# Designing a minibinder for bacterial nucleoid-associated protein E6J47_07210

Target sequence: MNIAQIARMAQQMQAQVAQAQDELRETTLEATAGGGAVRVVITGAQEVRQVEIDRSAVDPDEVEMLQDLVMAAVNDAISRSKELERERMASVAGGVGLAGMPGLPGLGAGSSRSSR

Starting binder: SEEERLRERLRRALEEIGRRHPRARPAMERVARAAEGASAEELRRLLEAFRIFSGVFDRIDEPAVERIARALAA

Co-folded model of the target and the binder:
């Protein structure tokens, strides 16, 4: 067991987690319901940034329908936000055995087949 | 002694990780055994390291926890 290596791995992982958390706070995604009548913008850290309701969807005689749409959009936003967070944290775990930097060419979000 | 206190704290921390992440328990036990000869400075570094790993292990899936734990105990 190499204690110095273990300590280095821990420091690298902590830096990666901190960076991933910062990125998640800055990353937004959208969820909609009712064909766009309700739109929710949420961060990867489960912070709701905006709720938009189309004026045409506001009908005093159909409040229960609007409530259902809002609930659907919010729940979808939370679900997508949690999945984004999980994906980002899995990337942190995948980097532990290497230099530990999030920008490694083969490990980042750019792991698309950009080469031939 | 300081070493004895630090070693006991480390043992407790590793046992707690093994309780929350059973697939990591064999690796945590190996780390605890390897640390029996560690100096106080080494024990302080291990305690800080495993505080960090504990937080990460709570946020990732269990196969990843096991993989990392095995690498730490290697």
């Amino acid at each position: 067991m190499n204690i110095a290596q273990i300590a280095r791995m821990a420091q690298q992982m902590q830096a990666q987690v901190a960076q991933a958390q910062d990125e998640l706070r800055e990353t937004t995604l959208e969820a909609t319901a009712g064909g766009g009548a309700v739109r929710v913008v949420i961060t990867g850290a489960q912070e709701v940034r905006q709720v938009e309701i189309d004026r045409s969807a506001v009908d005093p005689d159909e409040v229960e329908m609007l409530q259902d749409l809002v609930m659907a959009a919010v729940n979808d936003a939370i679900s997508r936000s949690k999945e984004l967070e999980r994906e980002r944290m899995a990337s942190v775990a995948g980097g532990v055995g290497l230099a530990g930097m999030p920008g490694l060419p083969g490990l980042g979000a750019g792991s698309s087949r950009s080469s031939r | 002694s300081e070493e004895e206190r630090l070693r006991e704290r480390l043992r407790r921390a590793l046992e707690e990780i093994g309780r929350r992440h059973p697939r990591a328990r064999p690796a945590m036990e190996r780390v605890a055994r390897a640390a029996e000869g560690a100096s106080a400075e080494e024990l302080r570094r291990l305690l800080e390291a495993f505080r960090i790993f504990s937080g990460v292990f709570d946020r990732i899936d269990e196969p990843a926890v096991e993989r990392i734990a095995r690498a730490l105990a290697a």

All structures and binding effects here are inferred by computation, not measured.

## Step 1

Q: What do A64D and L72Y do in the binder's fourth helix?

A: Predicted affinity falls, so the starting sequence remains the working design. Position 64 loses a faint contact with target A93, while Y72 keeps target M9 but trades I6 for M13. The bulky ring may fit less well than leucine, though either replacement could be responsible.

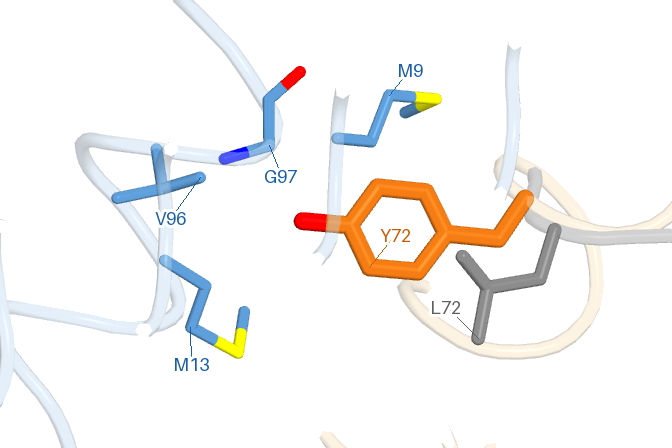
L72Y near target M9, M13, V96 and G97 (blue), with the old side chain (gray) overlaid on the pose of the new one (orange). These views use one predicted model apiece and draw its polar contacts as dashes; some don't hold up in repeat predictions, and the text doesn't count them.

## Step 2

Q: How do L46E and I52N fare in the third helix?

A: They are predicted to be very harmful. Binder L46 normally rests against target I3 and I6, and I52 against A10 and Q14. The variant cannot be placed reliably, plausibly because polar groups suit this largely hydrophobic surface poorly.

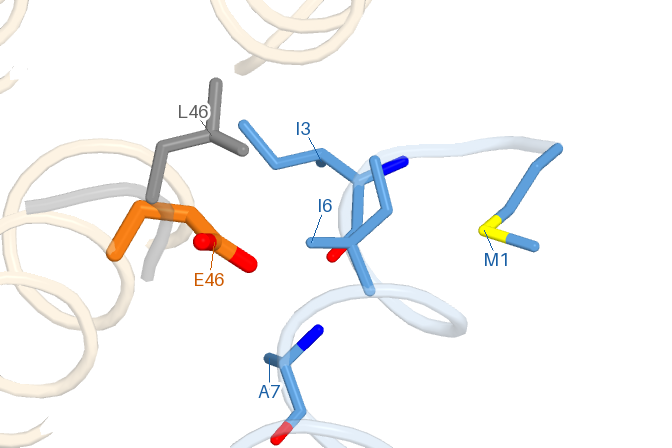
L46E beside target M1, I3, I6 and A7.

## Step 3

Q: What about L46M with V56H, also in the third helix?

A: Predicted affinity is much lower, and the binding arrangement becomes uncertain. Methionine keeps position 46 hydrophobic, whereas histidine puts a polar ring where valine meets target M13 and V17. That makes V56H a plausible cause, but it is not tested alone.

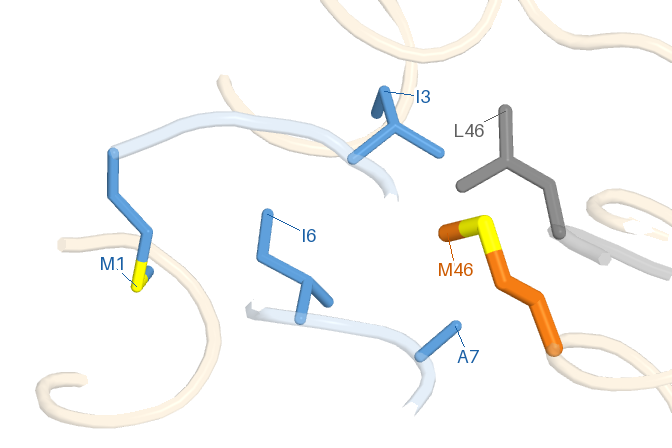
L46M beside target M1, I3, I6 and A7.

## Step 4

Q: What happens with I60F, in the loop after the third helix?

A: Predicted affinity rises, and F60 joins the working design. Isoleucine reaches target M89 and A93; phenylalanine also reaches M13, V17 and V92. The larger ring appears to bridge hydrophobic side chains from two helical stretches of the target. Elsewhere, binder R67 gains a hydrogen bond to the backbone of target A93, while binder V31 leaves target M1.

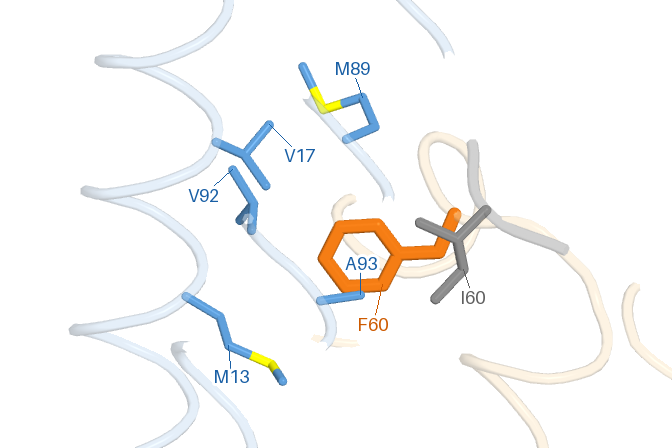
I60F among target M13, V17, M89, V92 and A93.

## Step 5

Q: What follows from I52T and F53G in the third helix?

A: The pair is expected to hurt badly. Binder I52 lies against target A10 and Q14, and F53 against I6, M9, A10 and M13. Neither new residue holds a lasting contact, and the binder shifts. Both replacements remove hydrophobic surface, and glycine may also loosen the helix.

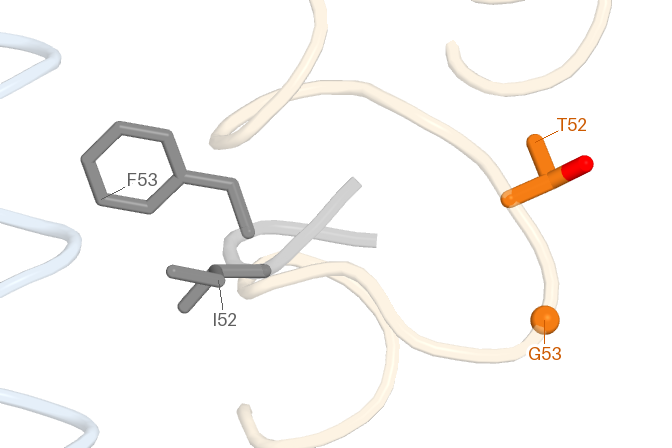
F53G and I52T, with the old binder overlaid on the new pose.

## Step 6

Q: How does the third helix respond to R45H and A49L?

A: The predicted effect is strongly negative, with no dependable model of the complex. In the working design, R45 contacts target A4, and A49 grazes target I6, A7 and A10. Leucine may crowd that space, although the loss of arginine could also matter.

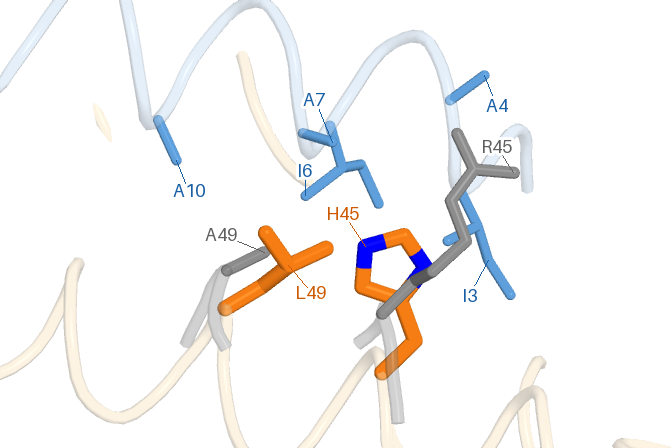
A49L and R45H near target I3, A4, I6, A7 and A10.

## Step 7

Q: What if I52T accompanies F60I, which restores the original loop residue?

A: Predicted affinity falls sharply. Binder T52 still meets target A10 and Q14 and adds M13, but I60 retains only target M89 and A93, and binder R67 loses its hydrogen bond. Undoing step 4 probably explains part of the drop, and threonine may add to it.

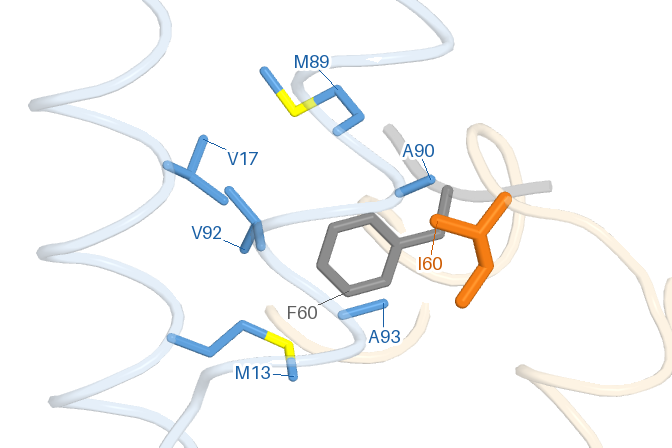
F60I among target M13, V17, M89, A90, V92 and A93.

## Step 8

Q: What does I52S do alone?

A: It is predicted to be harmful. Serine gives up target A10 and only brushes Q14, and nearby contacts rearrange, with binder V56 losing target V17. This single replacement suggests that isoleucine's hydrophobic bulk helps seat the third helix.

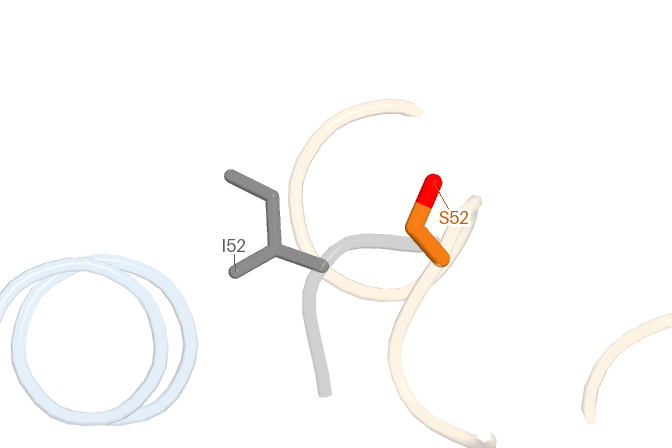
I52S, with the old binder overlaid on the new pose.

## Step 9

Q: How do F60G in the loop and R67E in the fourth helix fare?

A: Predicted affinity is far lower. Glycine keeps none of the ring's packing, glutamate loses arginine's hydrogen bond to target A93 and its contact with P105, and the binder moves. A charged glutamate side chain cannot donate a hydrogen bond to a backbone carbonyl, so both replacements may contribute.

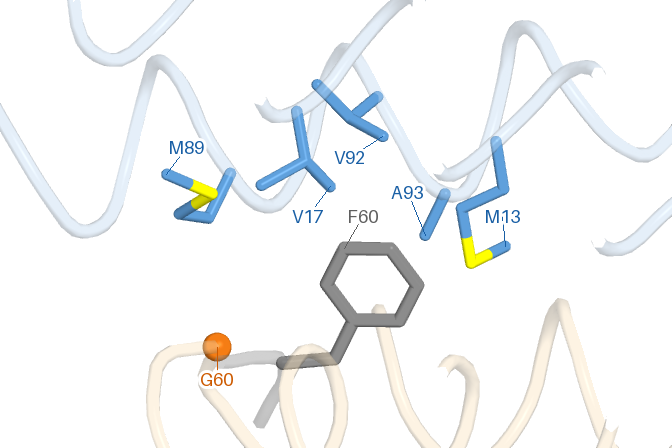
F60G near target M13, V17, M89, V92 and A93.

## Step 10

Q: What is the effect of I68M in the fourth helix?

A: It is expected to hurt greatly. Both side chains contact target M13 and A93, so their own contacts do not explain the result. Binder R67 loses its hydrogen bond and F60 leaves target M13, hinting that branched isoleucine supports its neighbors better than flexible methionine.

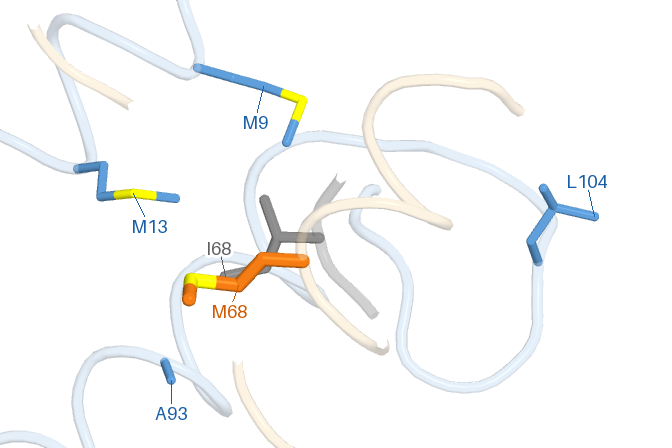
I68M near target M9, M13, A93 and L104.

## Step 11

Q: What comes of pairing I52D with A71L in the fourth helix?

A: The predicted effect is negative. Like serine, D52 loses target A10 and hardly reaches Q14. Position 71 exchanges packing against target M101 and L104 for glancing contacts with M9 and L107. The resemblance to step 8 suggests that losing I52 could be enough.

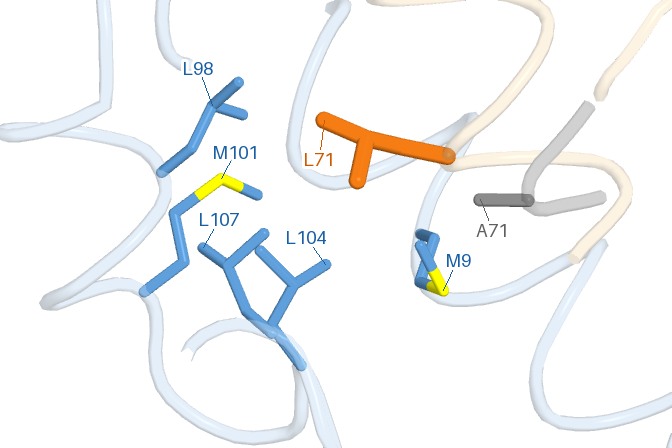
A71L near target M9, L98, M101, L104 and L107.

## Step 12

Q: What about R45K in the third helix and L72P in the fourth?

A: They are predicted to be very harmful, leaving the binder's placement unclear. Lysine preserves the positive charge near target A4, but proline replaces a leucine nestled against target I6, M9 and M101. Since proline also disrupts helices, it is the likelier cause.

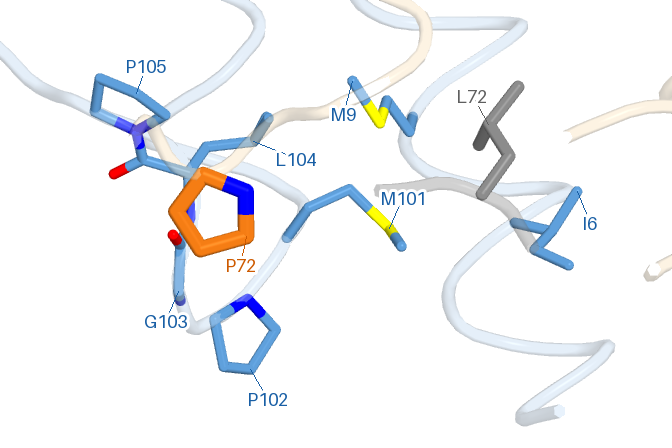
L72P overlaid on the earlier pose, near target I6, M9 and M101 through P105.

## Step 13

Q: What does A74E do at the binder's C-terminus?

A: It is predicted to be harmless, but brings no clear gain and is not kept. Either residue only skims target M1, which may explain why a charge is tolerated. Binder F60 loses target M13 at no apparent cost.

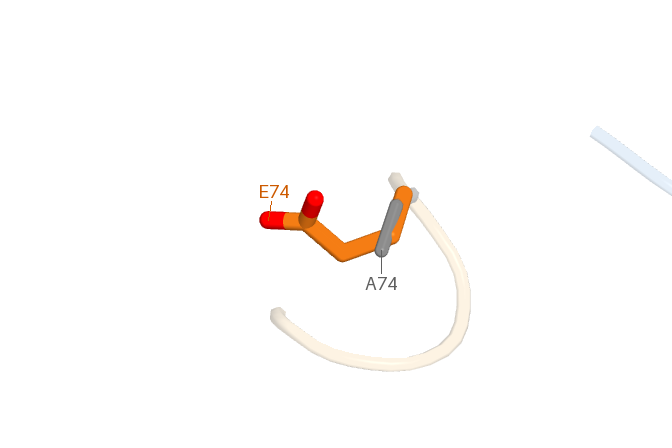
The binder's A74E replacement.

## Step 14

Q: How does A71V fare in the fourth helix?

A: Predicted affinity is about the same, so alanine stays. Valine loses the contacts with target M101 and L104 and just grazes M9, suggesting that those contacts contribute little.

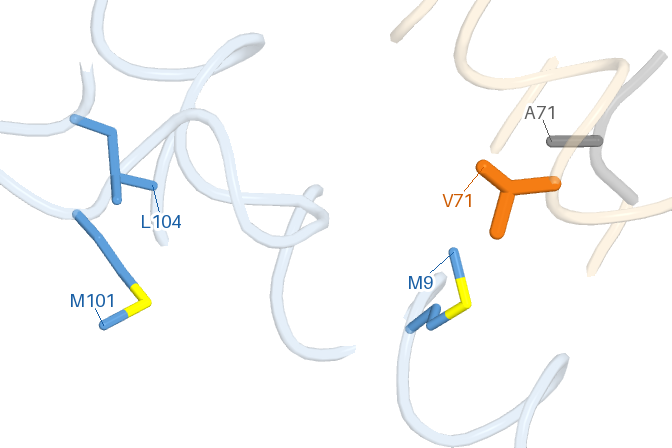
A71V near target M9, M101 and L104.

## Step 15

Q: What happens with F53V and R59L in the third helix?

A: The pair is predicted to be helpful, and both enter the working design. Binder V53 gives up the ring's packing, keeping only light contact with target A10 and M13, while binder F50 picks up target I6. Where R59 merely brushes target V17, Q21 and M89, L59 settles against M89. Leucine may suit that hydrophobic patch better than a charged residue, but neither replacement can be credited alone.

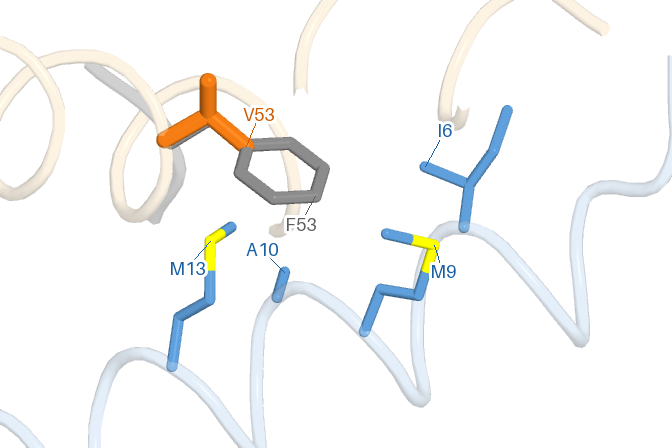
F53V near target I6, M9, A10 and M13.

## Step 16

Q: What is the effect of A74S at the C-terminus?

A: The predicted effect is neutral, and A74 stays. Serine loses the faint contact with target M1, again suggesting that this position matters little.

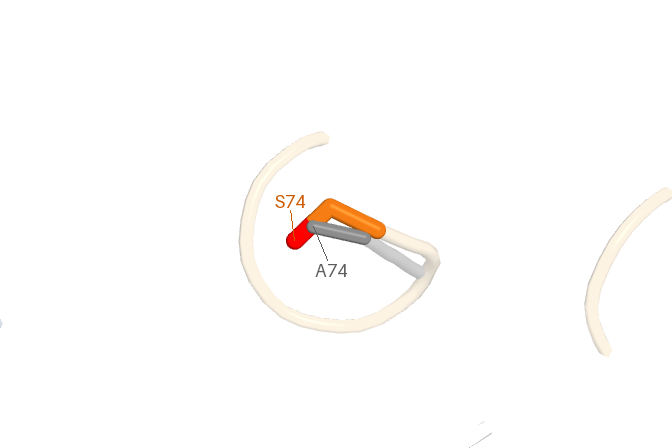
The binder's A74S replacement.

## What the predictions favor

The best design carries F53V, R59L and I60F, and its predicted affinity is far higher than that of the starting binder.

Final sequence: SEEERLRERLRRALEEIGRRHPRARPAMERVARAAEGASAEELRRLLEAFRIVSGVFDLFDEPAVERIARALAA

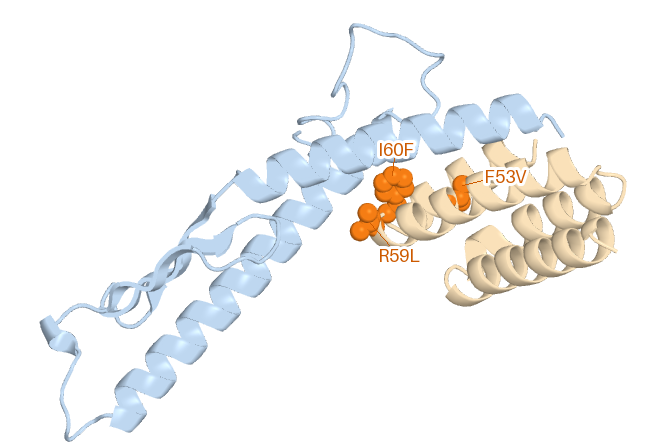
The final complex, with the target pale blue, the binder pale orange and the side chains from F53V, R59L and I60F as orange spheres.

The predictions favor a hydrophobic binder face along the target's first helix: L46 against target I3 and I6, I52 against A10 and Q14, V56 against M13 and V17, and L72 against I6 and M9. Beside it, they favor aromatic F60 spanning target V17, V92 and A93, branched I68 against M13 and V96, and R67 donating hydrogen bonds to the backbone of A93 and V96. Single replacements support I52, F60 and I68 most directly. The smaller V53 and hydrophobic L59 are favored as a pair, while binder positions 71 and 74 tolerate the single replacements tried.

The predictions argue against small polar or acidic residues at binder position 52, a smaller side chain at 60 and methionine at 68. Less certainly, because they appear only in pairs, they also disfavor glutamate at 46 or 67, leucine at 49, glycine at 53, histidine at 56, and tyrosine or proline at 72.